A nanobody against a SnoaL-like domain-containing protein

A phenylalanine, set beside a histidine in a loop, marked this site on a SnoaL-like domain-containing protein from Actinomycetes. Around it lay two helices bearing methionines and a pair of strands bearing aliphatic side chains. All structures here were predicted, and every verdict on binding came from scoring the modelled interface, with nothing measured.

The target: MHMSTTTDHPARLAGQASREAASGRRKDEWLALFADDACVEDPVGPSHFDPEGKGHRGLEAISRFYDMTIATTESLEFLITDSLVCGNENVTIGTIRSVVGGAQIDAEGVIIYRVNEEGKIASLRAFWEVERAMKTVRTL

The starting nanobody: QVQLQESGGGLVQAGGSLRLSCAASGNTFIYYAMGWYRQAPGKEREFVAAIFPYDITNYADSVKGRFTISRDNAKNTVYLQMNSLKPEDTAVYYCASIFTGYWGQGTQVTVSS

Co-folded model of the target and the binder:
Amino acid sequence: MHMSTTTDHPARLAGQASREAASGRRKDEWLALFADDACVEDPVGPSHFDPEGKGHRGLEAISRFYDMTIATTESLEFLITDSLVCGNENVTIGTIRSVVGGAQIDAEGVIIYRVNEEGKIASLRAFWEVERAMKTVRTL
Amino acid sequence: QVQLQESGGGLVQAGGSLRLSCAASGNTFIYYAMGWYRQAPGKEREFVAAIFPYDITNYADSVKGRFTISRDNAKNTVYLQMNSLKPEDTAVYYCASIFTGYWGQGTQVTVSS
Repeated sequence: MHMSTTTDHPARLAGQASREAASGRRKDEWLALFADDACVEDPVGPSHFDPEGKGHRGLEAISRFYDMTIATTESLEFLITDSLVCGNENVTIGTIRSVVGGAQIDAEGVIIYRVNEEGKIASLRAFWEVERAMKTVRTL
Repeated sequence: QVQLQESGGGLVQAGGSLRLSCAASGNTFIYYAMGWYRQAPGKEREFVAAIFPYDITNYADSVKGRFTISRDNAKNTVYLQMNSLKPEDTAVYYCASIFTGYWGQGTQVTVSS
């Protein structure tokens, strides 16, 4: 009998590990999940997080992204409703919940993780709308 | 990419008022959560106040009712109006762009008893 490898697929495992390390504030573990030339887009496209919308490419840029975003939150939680694997990609559907400045902000959307042959994240693309997320702000 | 410059600190007697300003440069201000933090000698930096889009605000309990955060998006400036100042409010006050990790260099507030 073949045990299903879909739940153990490298892209799904990498996405899970990324969310766990980020939520746990384990920066070195989080960075170790990425390929040397990986790109992080969060959110995808031009925004105040990425004015040109070209992404944070390479481990140095990804490290700065962590320090300027994840590290500044009081807490970070991923509320996942579904997960799909296609090819070497995992599509994670849910909400990124952040607490910062005593307020909760929910970024509802999709995160797509693509892995390389070694199971490292080559691309992380988070799709969410900044204005929509900011409308969810509430004090705790 | 974003530069933050605080101003308006100084020496004030207990019970007095000060208004701090934080001028932001760059094109990311309109959608940012902005905040004020402070650090007294020998203590860790602590949260003071934050302002979010749509003028949603939050305050540390120690300043609630005495401090008011506001902003003028046309000037890319955030303000902290500090009333009824106490000696324990003495600190270096920092402006921060929340979520993006940009900090100003700080402005000293000293409240004499």

Numbering ran sequentially along each chain, without an antibody scheme. At the start, the binder's CDR1 met target H48, and its CDR2 spread over A103, I105 and the stretch from M134 to T139. CDR3 reached that phenylalanine, F49, along with M68 and V100. Each variant was built on the best design so far, the reference, and compared with it.

1. We began with G101A in CDR3, where the binder's glycine made a backbone-to-backbone hydrogen bond with target M68. The edit was computed to be neutral, and the reference stayed. Alanine gave up the hydrogen bond but rested against M68, so one small contact may have replaced another.

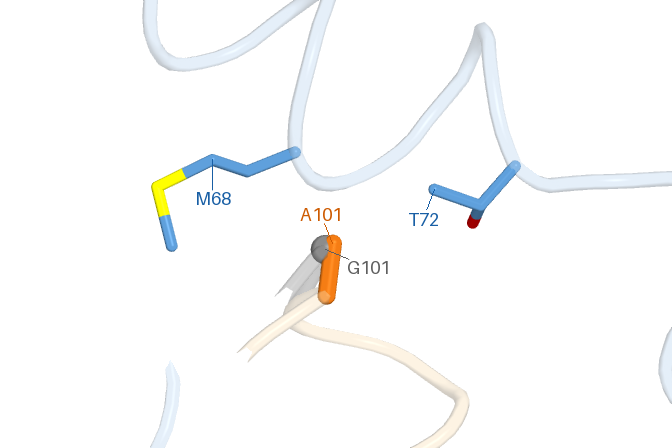
Binder edit G101A near target M68 and T72, with the old side chain gray, the new one orange and target residues blue. Dashes in these pictures mark polar contacts in a single prediction; some don't hold up in repeat predictions, and the text doesn't count them.

2. Y31R and Y32L in CDR1 came together with F52Y in CDR2. Y31 had grazed target H48, Y32 had leaned on it, and F52 had covered A103, I105 and V137. The variant was inferior by the score. It could not be placed reliably on the target, leaving no contacts to interpret and no single edit to blame.

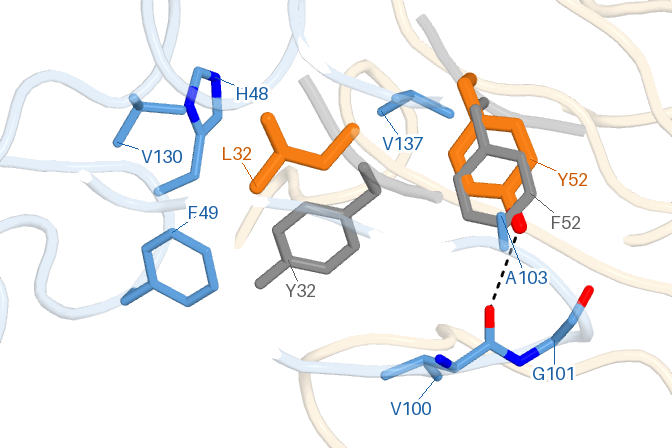
Binder edits F52Y and Y32L, with target H48, F49, V100, G101, A103, V130 and V137.

3. Y31D and Y32F changed the same two tyrosines beside target H48, while I56V shortened a CDR2 residue lying against V137. This combination was computed to be favorable and became the reference. D31 formed a hydrogen bond with H48, V56 kept V137, and F32 touched F49, V130 and M134 as well as H48. Binder Y54 also gained M134 and a hydrogen bond to E131. Losing its hydroxyl may have let the ring at 32 settle among nonpolar side chains, though the credit belonged to the three edits jointly.

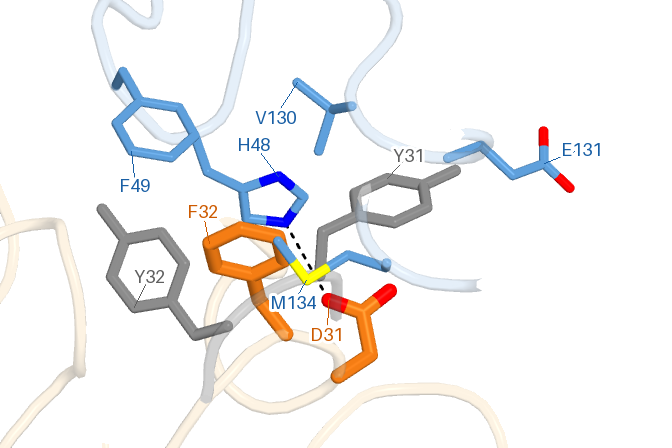
Binder edits Y32F and Y31D, with target H48, F49, V130, E131 and M134.

4. T100R replaced a CDR3 threonine that sat against target F49. The result was far inferior by the score. Arginine only skimmed H48 and M68, and the neighboring binder F99 lost F49 too. A long, charged side chain probably did not fit where a compact one had met the target's ring.

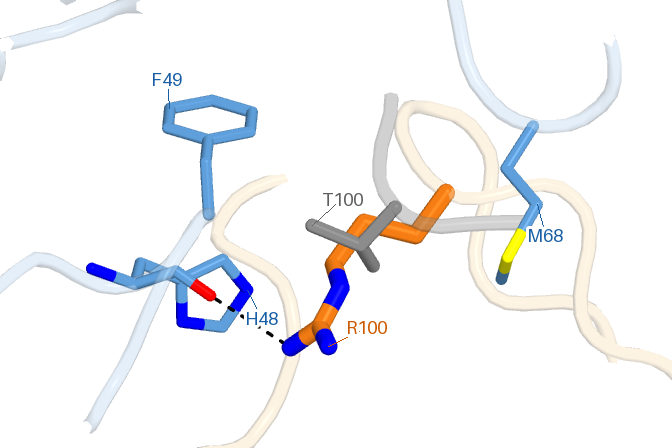
Binder edit T100R, with target H48, F49 and M68.

5. Next came F32I, T57S and N58W. F32 had touched target H48, F49, V130 and M134. In CDR2, T57 had brushed T139, while N58 had rested on T139 and hydrogen-bonded to the backbone of target G101. The set was computed to be strongly unfavorable, and no trustworthy binding arrangement emerged. Removing a well-embedded ring or putting bulk in place of a hydrogen-bonding amide could each have been responsible.

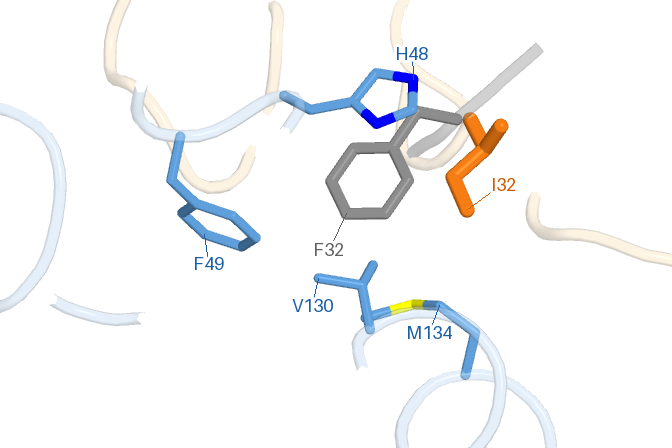
Binder edit F32I, with the variant laid onto the earlier design's pose beside target H48, F49, V130 and M134.

6. F52L, I98M and F99M altered the binder's hydrophobic center. F52 had contacted target A103 and V137, I98 had contacted V100, and F99 had contacted F49, V100, I105 and M134. By the score, this variant was far inferior, and its position on the target was uncertain. All three replacements were nonpolar, which suggested that shape mattered beyond hydrophobicity, although their effects could not be separated.

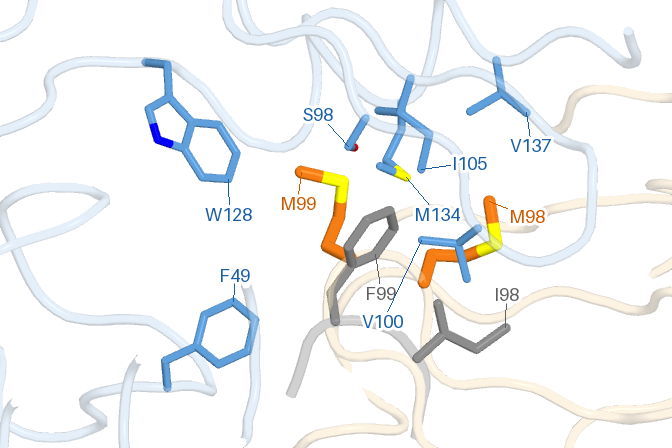
Binder edits F99M and I98M, with target F49, S98, V100, I105, W128, M134 and V137.

7. Y54D in CDR2 was combined with F99Y and Y102W in CDR3. Y54 had bonded to target E131 and lain along M134 and K135, F99 had held the contacts just described, and Y102 had touched M68. The edits were computed to be unfavorable together. D54 made no lasting contact, Y99 kept only F49 and V100, and binder D31 lost its bond to H48. W102 reached target P51 and hydrogen-bonded to the H48 backbone, but these gains apparently did not offset the thinner nonpolar contact elsewhere.

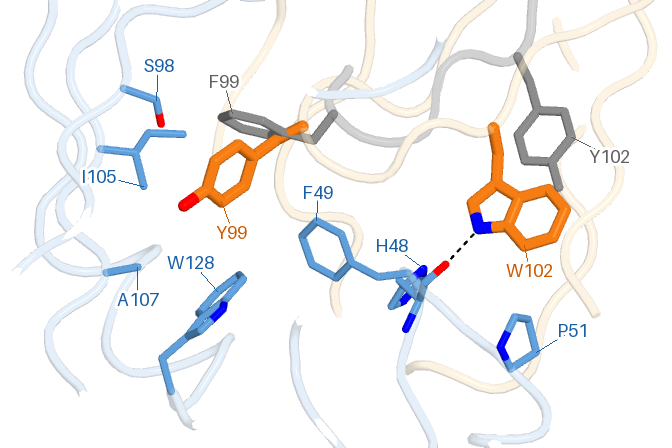
Binder edits F99Y and Y102W, with target H48, F49, P51, S98, I105, A107 and W128.

8. Y54L changed only the tyrosine that met E131, M134 and K135 on the target's helix. It proved inferior by the score. Leucine retained just a glancing contact with K135. It probably lacked the reach and flat face that let tyrosine lie along methionine and lysine side chains.

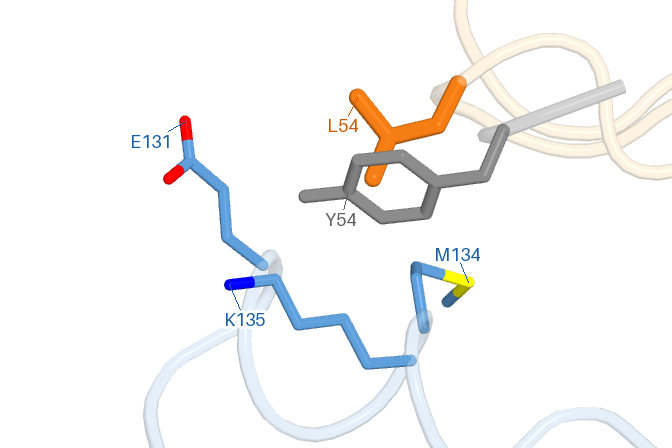
Binder edit Y54L, with target E131, M134 and K135.

9. With Y102L, the binder gave up the ring that leaned on target M68. The score was essentially level, and the reference was kept. Leucine found no consistent partner, binder T100 lost F49, and F52 regained I105. The ring's contact with M68 therefore seemed dispensable.

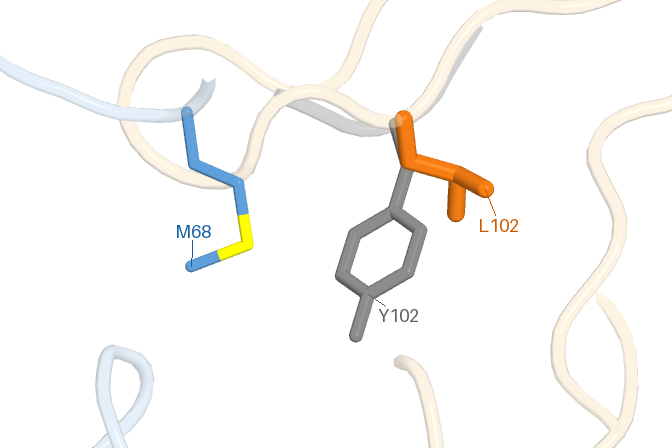
Binder edit Y102L, with target M68.

10. F99W enlarged the CDR3 ring seated among target F49, V100, I105 and M134. The edit was computed to be strongly favorable, and this variant became the reference. Tryptophan kept all four partners and added S98 and W128, while binder F52 picked up V100 and I105. The larger indole likely filled a hydrophobic pocket that phenylalanine had only partly occupied. Methionine and tyrosine, each tried alongside other edits, had offered no such broad surface.

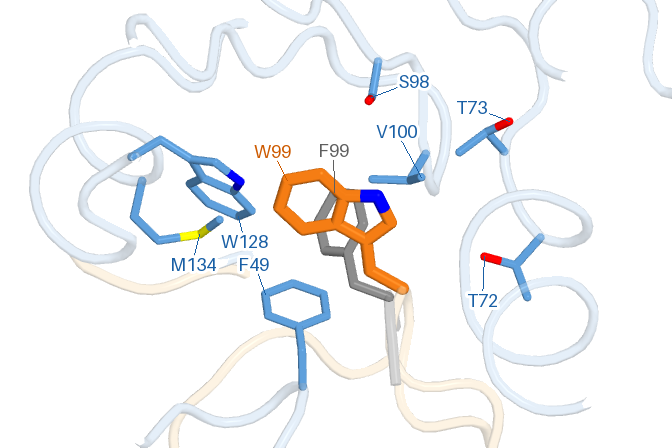
Binder edit F99W, with target F49, T72, T73, S98, V100, W128 and M134.

11. F52I replaced the CDR2 ring that now spanned target V100, A103, I105 and V137. The variant came out far inferior by the score. The binder shifted, and isoleucine touched V130 instead. Binder F32 lost F49, Y54 lost M134, and framework F47 lost target G101. A flat, wholly nonpolar ring at 52 seemed to hold the nanobody in register, consistent with the earlier variants carrying leucine or tyrosine there.

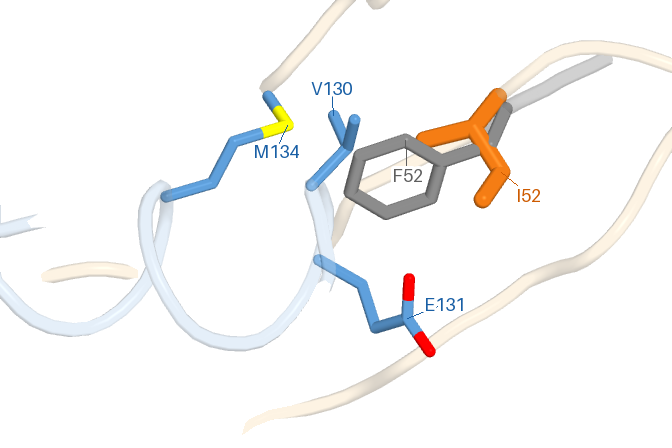
Binder edit F52I, with the old binder laid onto the new pose beside target V130, E131 and M134.

12. T100V exchanged a hydroxyl for a methyl on the residue touching target H48 and F49. This was computed to be unfavorable. Valine kept both partners, while binder Y54 lost M134 and N58 gained contact with G102. The contacts did not clearly explain the result. Taken with arginine, it hinted that the position needed to be both compact and somewhat polar.

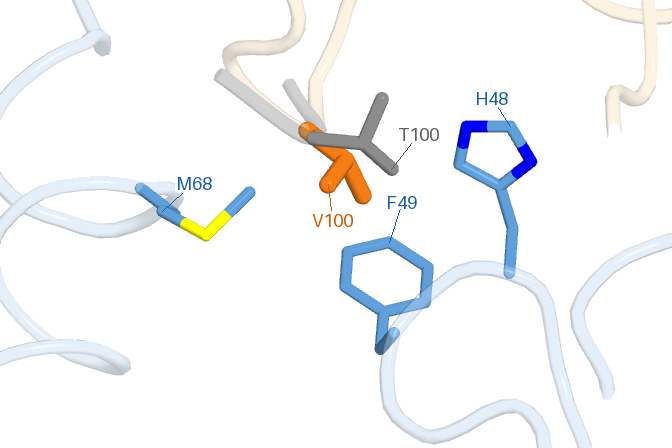
Binder edit T100V, with target H48, F49 and M68.

13. Y54R put a positive charge in place of the ring lying on target M134 and K135. By the score it was inferior. Arginine scarcely reached K135 and formed no salt bridge with nearby E131. As with leucine and aspartate, contact with M134 disappeared, suggesting that the helix favored an aromatic surface over either charge.

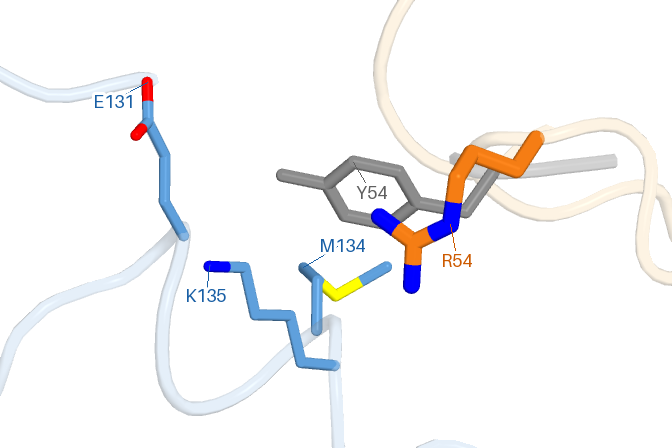
Binder edit Y54R, with target E131, M134 and K135.

14. N58Q lengthened an amide that now hydrogen-bonded to the backbone of both target G101 and G102 and rested against T139. The edit was computed to be unfavorable. Glutamine still touched T139 and bonded to G102, but the bond to G101 was gone. The extra methylene probably spoiled the geometry needed to engage both glycines.

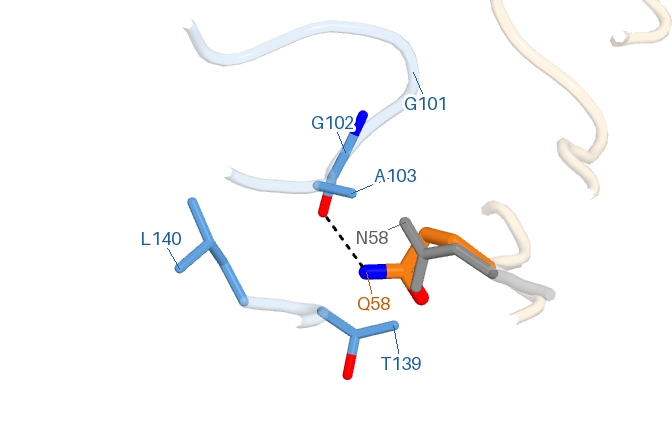
Binder edit N58Q, with target G101, G102, A103, T139 and L140.

15. G101R returned to the binder glycine whose backbone bonded to target M68. Its effect was computed to be strongly unfavorable. Arginine lay against T72, the backbone bond vanished, and binder F52 lost I105. Alanine had shed the same bond without penalty, so bulk or charge against this helix was the likelier cause.

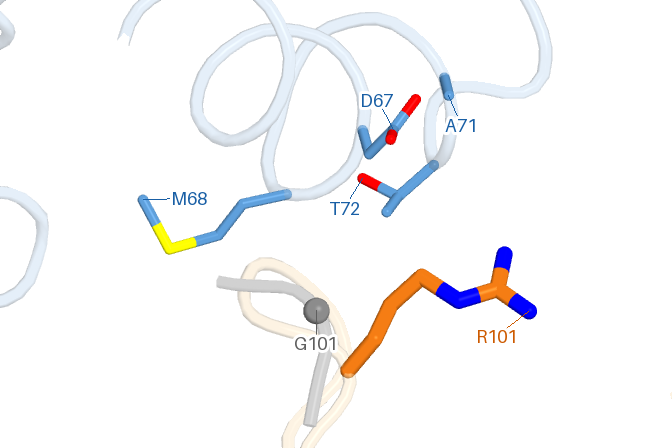
Binder edit G101R, with target D67, M68, A71 and T72.

16. F29Y added a hydroxyl to a CDR1 ring that touched target H48. The variant was about equal by the score and was not carried forward. Tyrosine kept the contact and added a hydrogen bond to the H48 backbone. Such a bond may have done little more than replace one with water.

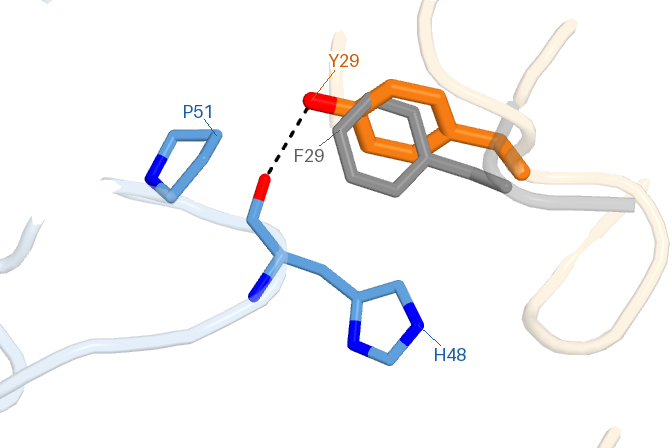
Binder edit F29Y, with target H48 and P51.

17. T57S, now alone, trimmed the CDR2 residue that brushed target T139. It was computed to make little difference, and the reference stood. Serine made the same faint contact. This pointed to F32I or N58W as the likelier trouble in variant 5, although the reference had changed since then.

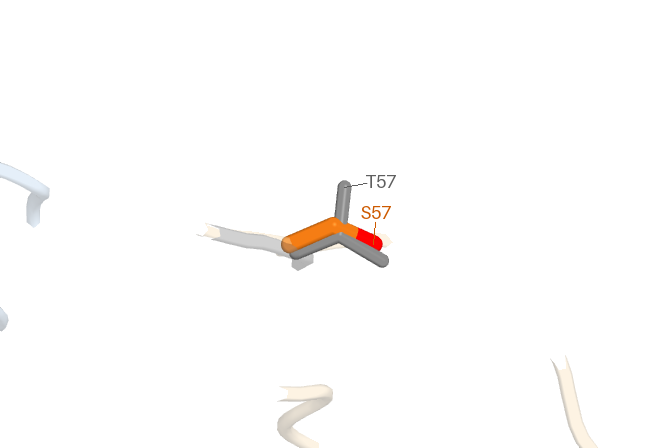
Binder edit T57S, with no target residue near enough to be drawn.

The best design overall was variant 10, carrying Y31D, Y32F, I56V and F99W. It was far superior to the start by the score, and its interface was predicted with confidence.

Its sequence: QVQLQESGGGLVQAGGSLRLSCAASGNTFIDFAMGWYRQAPGKEREFVAAIFPYDVTNYADSVKGRFTISRDNAKNTVYLQMNSLKPEDTAVYYCASIWTGYWGQGTQVTVSS

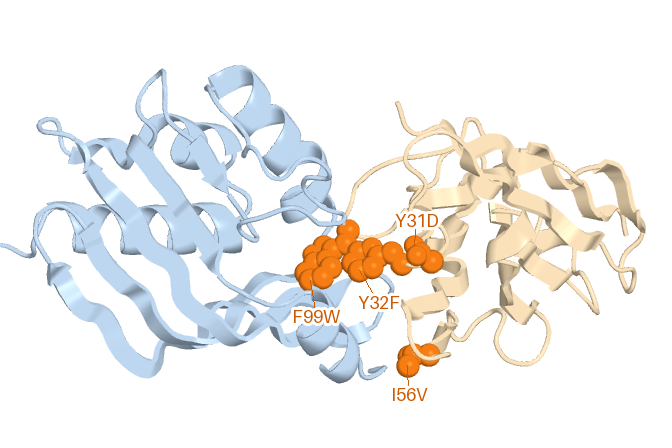
The whole final complex, with the target pale blue, the binder pale orange and side chains that differ from the start as orange spheres.

What did this target want from a binder? The predictions favored an aromatic core. Foremost was tryptophan at binder 99, in the pocket lined by target F49, S98, V100, I105, W128 and M134. Phenylalanine at 52 covered V100, A103, I105 and V137, and tyrosine at 54 lay along M134 and K135. Phenylalanine at 32 bridged the H48 loop and the M134 helix, though its contribution was never isolated.

Around that core, the predictions favored short side chains: asparagine at binder 58 for the target's glycine backbone, threonine at 100 beside H48 and F49, and glycine or alanine at 101 against M68. Binder positions 29, 57 and 102 tolerated the single edits tried, and an added hydrogen bond did not by itself ensure a gain. The changes to avoid, for predicted binding, were aliphatic replacements for the rings at 52 and 54, a longer amide at 58, valine at 100, and arginine at 54, 100 or 101.